# Side-chain swaps in a minibinder against ACP synthase

The target was ACP synthase from a Thorarchaeota archaeon.

Target sequence: MRFGESAPAGLLGIGVDLVEIERFRRLGSSSPFFSRVFGPEELDYCMNCRDPYPHFAAMFAAKEAVVKALSHTVQVPVWRVRIDHGSNGEPEAHVARLDDVTIHVSMTHSSIHGAAIAVATRGPAAMQGHRMVDTMIDELRTALAREVIQ

Starting binder sequence: MYERFRNLAESSKSLDEAEERFVKEAGSPSKQRIARALFKIARWAAEFAPEGFSPTRIFLNVFDAILRLFDDE

Backbone model:
């Protein structure tokens, strides 16, 4: 099935990632892993939630998805991807010193997995890139909604 | 495990063939649903790939997510 619209001009790549929440829960938030991967603002965002680990998993999946989306253009380590949230709570991804690149990201989690989609574009294709990530994440959200904690 | 699924991808004639192979190996209905969603995303990505994008490269971008799903080592 097509999106019903043309692909965004200047599409650089698409990334998807899925991680188990339990990976992060077993480490515990005092592990050096978290300060190595997440910046202070990201840590504060997740730790302000009742259960931070689904949010850590989703945010890590978002960082990995961004790395994959950029992989044809530039190699970027996970810790250089920063996720913040706009006024509506929507995730926004940033990578320092990437001129003329827009990164679109959507993420979700279930009781078992965090998941994310990222689309990287060059030039003014932001609206189409947002629609791509929203459509793709809905497929994962639907599939993950049937996951049940045992 | 990575080499096994890489070989499946490289030996498959299409995304349809690859999907059926991965879904056949899924251990639960939940994993089957997630695998099918990931392949649907891969097909969308392949349809919108820029001129010169390798279909194999698009598949590999989604492939790591599929590997996480087959966590039966």
């Amino acid at each position: 099935m097509r999106f019903g619209e043309s692909a965004p001009a200047g599409l650089l790549g698409i990334g998807v990632d899925l991680v188990e929440i339990e990976r992060f829960r077993r480490l515990g938030s005092s592990s050096p892993f978290f300060s190595r991967v997440f910046g202070p603002e990201e840590l504060d965002y997740c730790m302000n939630c009742r259960d931070p680990y689904p949010h850590f998993a989703a945010m890590f999946a978002a960082k990995e998805a961004v790395v994959k989306a950029l992989s044809h253009t530039v190699q970027v380590p996970v810790w250089r991807v920063r996720i913040d949230h706009g006024s509506n709570g929507e995730p926004e991804a940033h990578v320092a010193r990437l001129d003329d690149v827009t990164i679109h990201v959507s993420m979700t989690h279930s009781s078992i997995h965090g998941a994310a989609i990222a689309v990287a574009t060059r030039g003014p294709a932001a609206m189409q890139g947002h629609r791509m990530v929203d459509t793709m994440i809905d497929e994962l959200r639907t599939a993950l909604a049937r996951e049940v904690i045992q | 495990m990575y080499e096994r699924f890489r070989n499946l991808a490289e030996s498959s004639k299409s995304l349809d063939e690859a999907e059926e192979r991965f879904v056949k190996e899924a251990g639960s209905p939940s994993k089957q649903r997630i695998a099918r969603a990931l392949f649907k995303i891969a097909r969308w990505a392949a349809e919108f790939a820029p001129e010169g994008f390798s279909p194999t490269r698009i598949f590999l971008n989604v492939f790591d997510a599929i590997l996480r799903l087959f966590d039966d080592e």

All structures and binding outcomes here were predicted by a computer model, and none was measured.

## Swaps to Val38, Glu40, Arg71

With valine in place of the binder's Leu38, glutamate in place of Lys40 and arginine in place of Asp71, computed binding went down. Val38 only grazed target Leu140, and position 40 lost its salt bridge to target Glu139. Either loss could have contributed, and the starting design was retained.

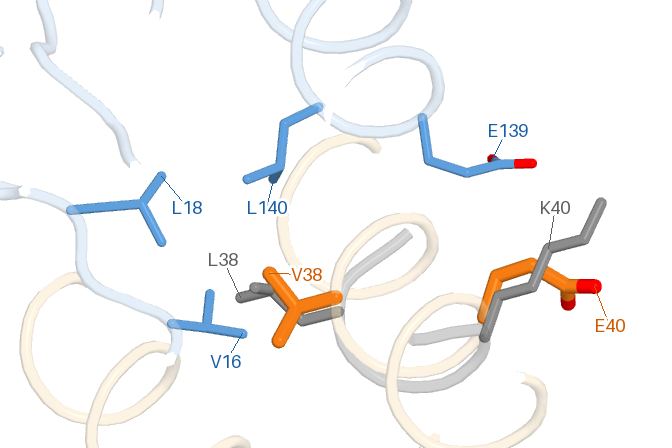
Binder swaps to Glu40 and Val38 near target Glu139 and Leu140, with old side chains gray, new ones orange and target residues blue. Here and below, any dashes link polar atoms that lie close in one sampled model; the text goes by what most predictions agree on, which may be fewer bonds.

## Swaps to Tyr33, Glu37

Tyrosine in place of Arg33 and glutamate in place of Ala37 were predicted to be very harmful. The binder could no longer be placed reliably. Ala37 had rested against target Glu139, so a carboxylate there may have been repelled.

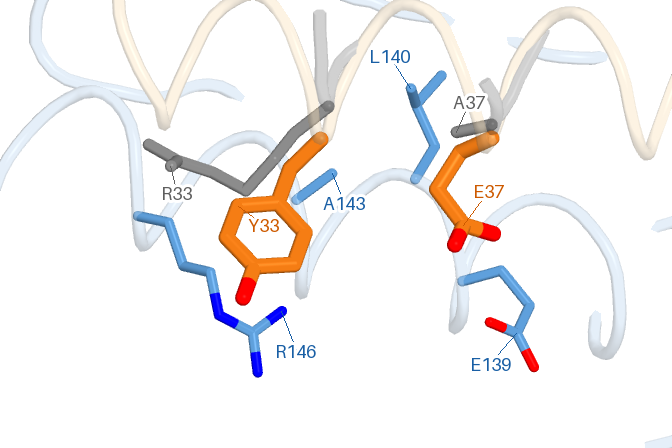
Binder swaps to Glu37 and Tyr33, with target Glu139 and Arg146.

## Swaps to Ala30, Ala34, Phe41

Alanine in place of both Ser30 and Ile34, with phenylalanine in place of Ile41, sent computed binding sharply down. No dependable complex emerged. Ile34 had covered target Ala143, Leu144 and Glu147, while Ile41 nestled among target Ile117, Met136, Glu139 and Leu140. One site was perhaps underfilled and the other crowded.

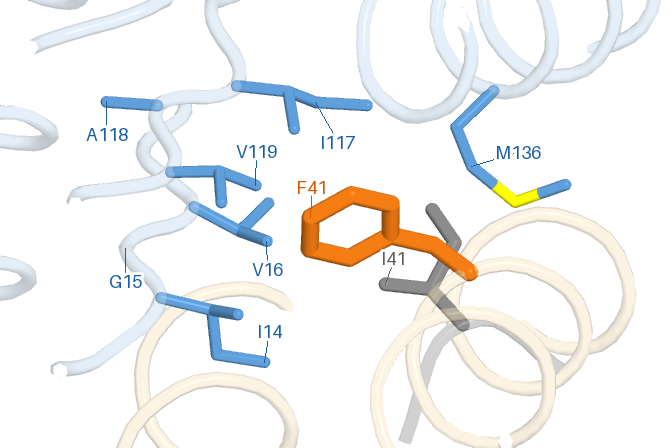
Phenylalanine in place of binder Ile41, with target Ile117 and Met136.

## Swaps to Lys41, Tyr50, Trp68

Lysine in place of Ile41, tyrosine in place of Pro50 and tryptophan in place of Arg68 greatly lowered computed binding. The binder's position became uncertain. Possible causes included burying a charge at 41 and losing Arg68's salt bridge to target Asp17.

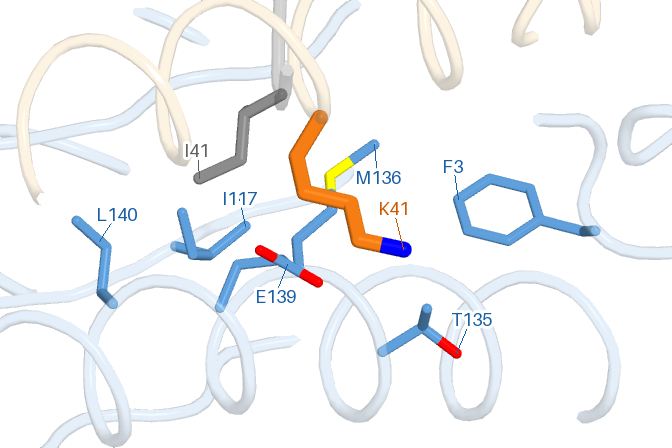
Lysine in place of binder Ile41, overlaid on the earlier pose near target Met136 and Leu140.

## Swaps to Phe37, Tyr40, Leu48

Phenylalanine in place of Ala37, tyrosine in place of Lys40 and leucine in place of Phe48 were predicted to do great harm. Without a trustworthy structure the cause stayed unclear, although two added rings may have crowded target Glu139.

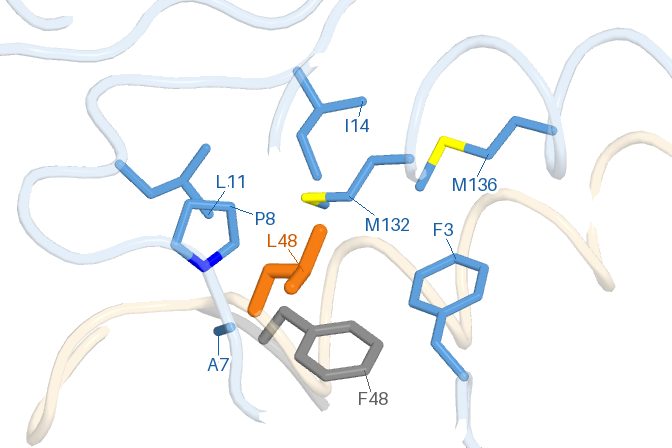
Leucine in place of binder Phe48, overlaid on the earlier pose near target Phe3 and Ala7.

## Swaps to Val41, Met48, Ile62

Valine in place of Ile41, methionine in place of Phe48 and isoleucine in place of Val62 were predicted to be harmless but were not adopted. Val41 still reached target Ile117 and Met136, Met48 added target Met132, and Ile62 stayed against target Val16. These conservative swaps apparently preserved enough hydrophobic contact.

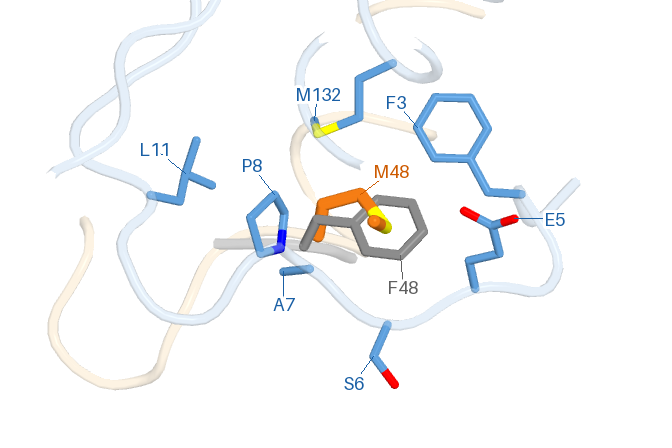
Methionine in place of binder Phe48, with target Phe3 and Met132.

## Swaps to Arg38, Arg40, Leu48

With arginine in place of both Leu38 and Lys40, and leucine in place of Phe48, computed binding fell steeply. No convincing bound arrangement remained. Leu38 had leaned on target Leu140, probably a poor neighbor for a charge.

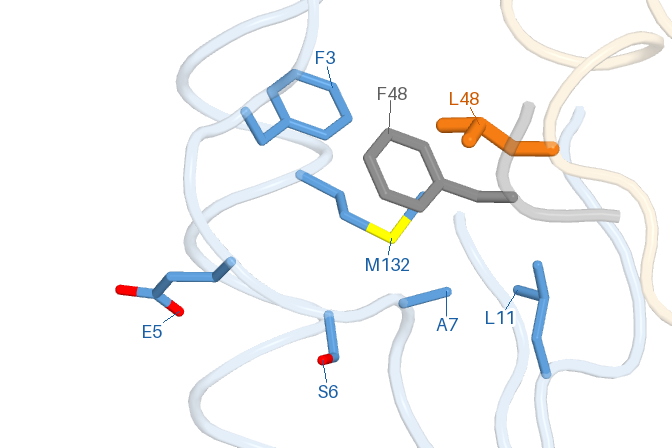
Leucine in place of binder Phe48, superimposed on the earlier pose beside target Phe3 and Ser6.

## Swaps to Asp45, Asp61

Aspartate in place of both Ala45 and Asn61 was predicted to be harmful. Both had engaged target Ile14, Ala45 by packing and Asn61 by a hydrogen bond to its backbone, and both interactions disappeared. Carboxylates presumably suited this nonpolar spot poorly.

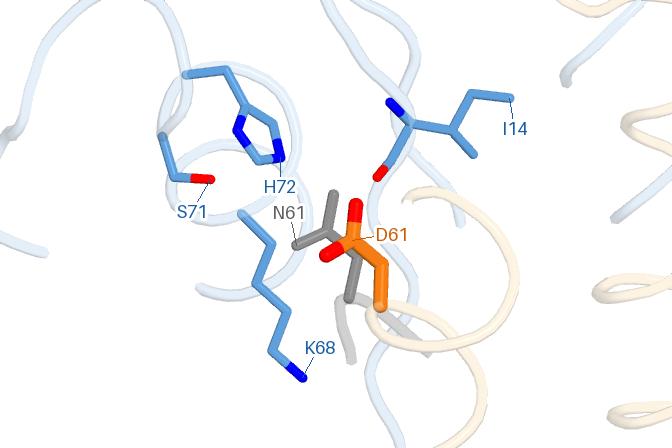
Aspartate in place of binder Asn61, with target Ile14 and His72.

## Swaps to Val65, Val68

Valine in place of both Ala65 and Arg68 left computed binding about level, so the starting design stood. Position 68 lost its bonds to target Asp17 and the Leu18 backbone, while Val65 settled against target Val16, Asp17 and Leu18, possibly compensating.

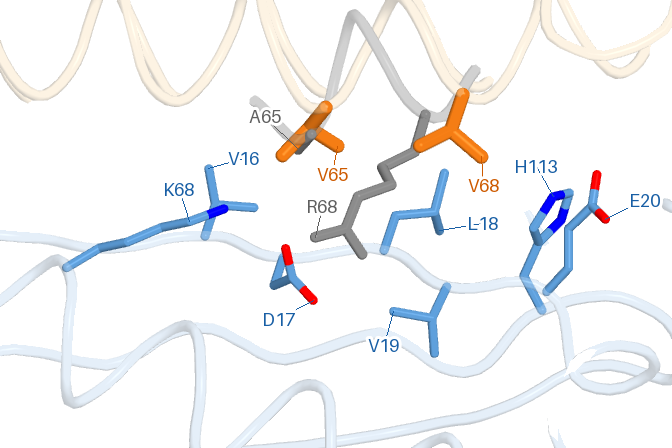
Binder swaps to Val68 and Val65, with target Val16, Asp17 and Leu18.

## Swaps to Tyr44, Gly50, Leu61

With tyrosine in place of Trp44, glycine in place of Pro50 and leucine in place of Asn61, computed binding went up sharply, giving the best design so far.

Tyr44 exchanged target Phe3 for Met132, and Leu61 replaced the hydrogen bond to target Ile14 with nonpolar packing. Gly50 released target Leu11, while binder Phe53 gained target Leu11 and Ile14, and binder Arg57 hydrogen-bonded to the target's Leu12 backbone. Better hydrophobic cover around Ile14 was a plausible explanation, although no swap was tested alone.

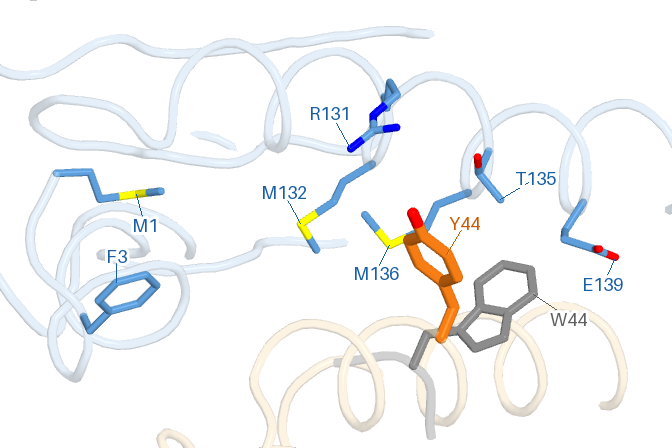
Tyrosine in place of binder Trp44, with target Met132, Thr135 and Met136.

## Swaps to Val41, Val68

Valine in place of both Ile41 and Arg68 was predicted to be helpful, and both swaps were carried forward. Val41 kept target Ile117, Met136 and Leu140. Arg68, by now merely sitting near the positive target Arg23, gave way to a valine against target Leu18, perhaps trading repulsion for packing. Each swap had appeared in a neutral variant, suggesting that context mattered.

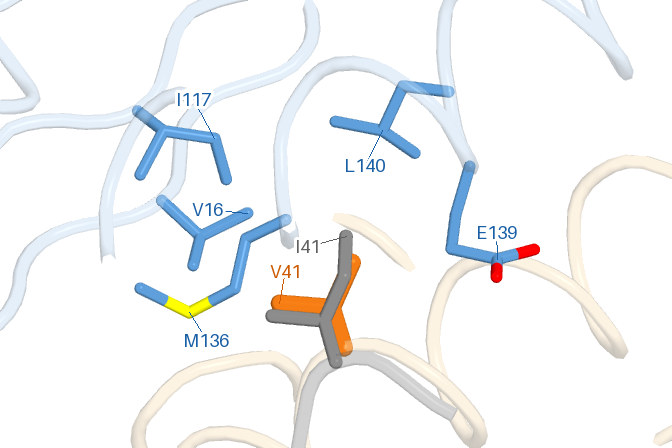
Valine in place of binder Ile41, with target Ile117, Met136 and Leu140.

## Swaps to Gln57, Ala61, Glu72

Glutamine in place of Arg57, alanine in place of Leu61 and glutamate in place of Asp72 took computed binding far below the best design so far. Position 57 lost its hydrogen bond to target His72, and 61 its packing against target Ile14. New hydrogen bonds to target Val16 and His113 evidently could not compensate.

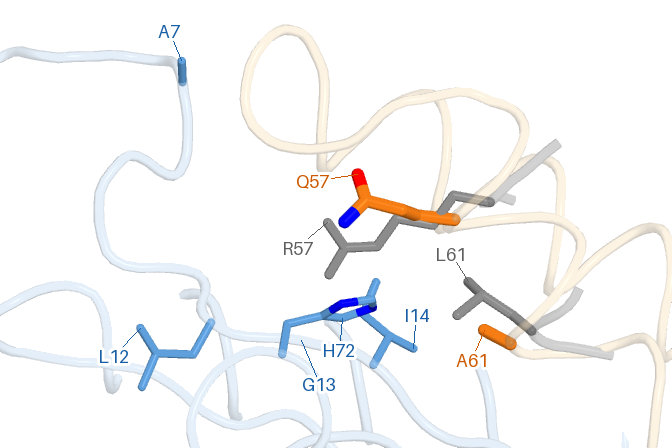
Binder swaps to Gln57 and Ala61, with target Ile14 and His72.

## Swaps to Met38, Arg40, Val45

Methionine in place of Leu38, arginine in place of Lys40 and valine in place of Ala45 lowered computed binding. All three gained contacts, including Arg40's salt bridge to target Glu139. However, binder Phe48 left target Thr135 and Met136, so the added bulk may have shifted the helix.

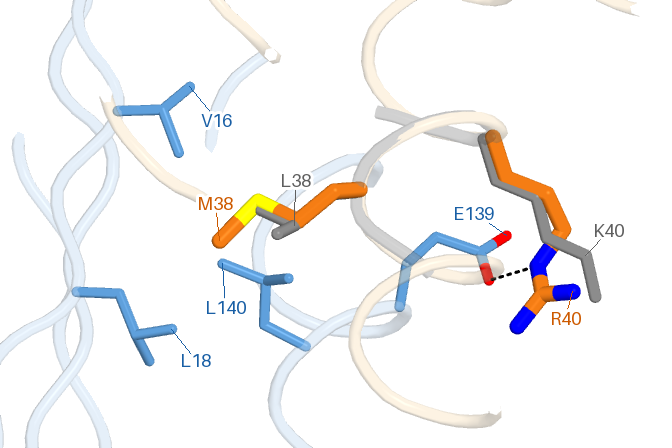
Binder swaps to Met38 and Arg40, with target Leu18, Glu139 and Leu140.

## Swaps to His57, Trp61

Histidine in place of Arg57 and tryptophan in place of Leu61 were predicted to be harmful. Trp61 still met target Ile14, but His57 lost hold of target His72, possibly for lack of reach.

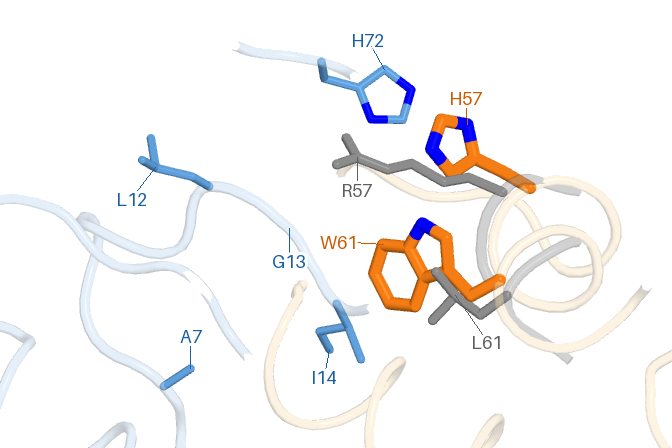
Binder swaps to His57 and Trp61, with target Ile14 and His72.

## Swaps to Tyr41, Leu52, Ile68

With tyrosine in place of Val41, leucine in place of Gly52 and isoleucine in place of Val68, computed binding plunged. The complex could not be modelled reliably. As with phenylalanine, the ring at 41 may have been too large for the space beside target Ile117.

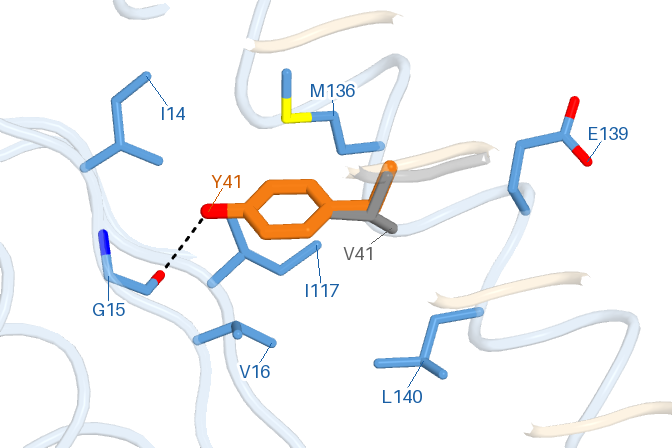
Tyrosine in place of binder Val41, with target Ile117 and Met136.

## Swaps to Leu53, Ala61

Leucine in place of Phe53 and alanine in place of Leu61 were predicted to be strongly harmful. Leu53 kept target Leu11 and Gly13 but lost Ile14. Although Ala61 still touched that isoleucine, the smaller pair probably buried it less well.

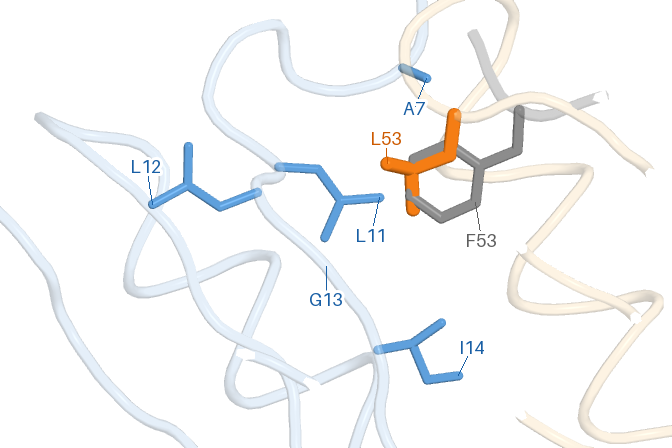
Leucine in place of binder Phe53, with target Leu11, Gly13 and Ile14.

## Swaps to Asp33, Val45, Glu64

Aspartate in place of Arg33, valine in place of Ala45 and glutamate in place of Asp64 brought computed binding down. The charge contacts did not explain this: Asp33 gained a salt bridge to target Arg146, and Glu64 preserved one to target Lys68. Val45 may have disturbed nearby packing, since binder Phe48 again left target Thr135.

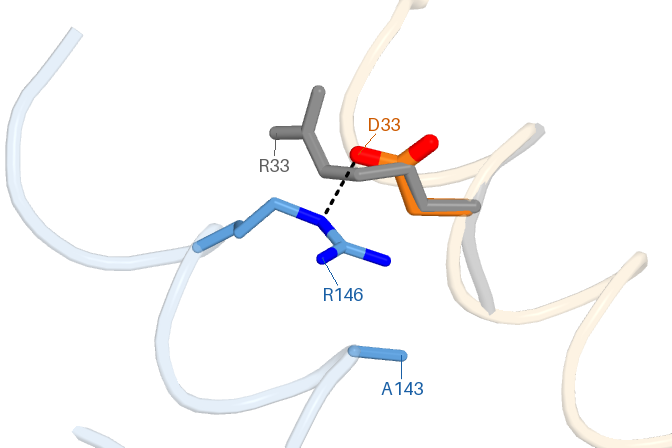
Aspartate in place of binder Arg33, with target Ala143 and Arg146.

## Swaps to Ala61, Ser65

With alanine in place of Leu61 and serine in place of Ala65, computed binding dropped steeply. Ser65 hydrogen-bonded to the target's Leu18 backbone, but Ala61 only brushed target Ile14, and binder Phe53 lost it. Every variant carrying Ala61 had fared much worse, pointing to leucine's value without isolating it.

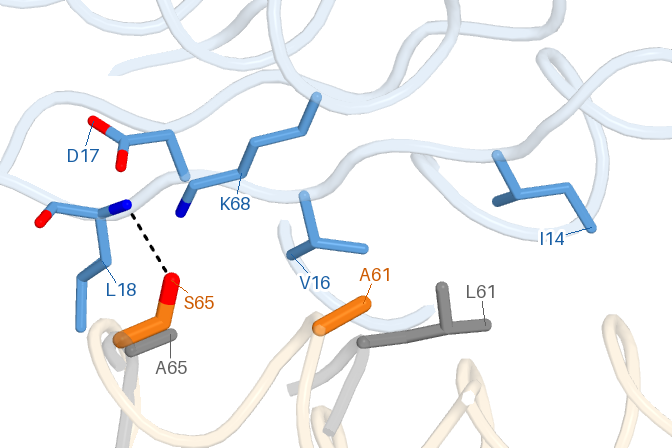
Binder swaps to Ser65 and Ala61, with target Ile14 and Leu18.

## What the target wanted from a binder

The best design overall carried Val41, Tyr44, Gly50, Leu61 and Val68. Its interface was confidently modelled, with predicted binding far above the start.

Final binder sequence: MYERFRNLAESSKSLDEAEERFVKEAGSPSKQRIARALFKVARYAAEFAGEGFSPTRIFLLVFDAILVLFDDE

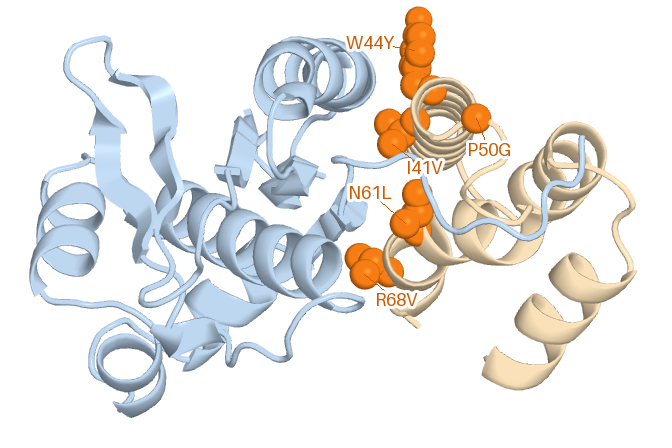
The final complex, with the target pale blue, the binder pale orange and side chains changed from the start as orange spheres.

The predictions favored a closely fitted, largely hydrophobic face, though grouped swaps left each position's role an inference. On one binder helix, aliphatic Ile34, Leu38 and compact Val41 covered target Leu144, Leu140 and Ile117, while aromatic Tyr44 and Phe48 covered target Thr135 and Met136. Beyond it, the Phe53 ring and medium-sized Leu61 shared target Ile14, and aliphatic Val62, Val68 and Leu69 lined target Val16 and Leu18. Long Arg57 and acidic Asp64 supplied polar links to target His72 and Lys68.

The predictions disfavored variants with rings or charge at 41, charge at 38, larger residues at 37 or 45, shorter ones at 53 or 57, or alanine, aspartate or tryptophan at 61. Extra salt bridges and hydrogen bonds did not rescue predicted binding where hydrophobic packing had slipped.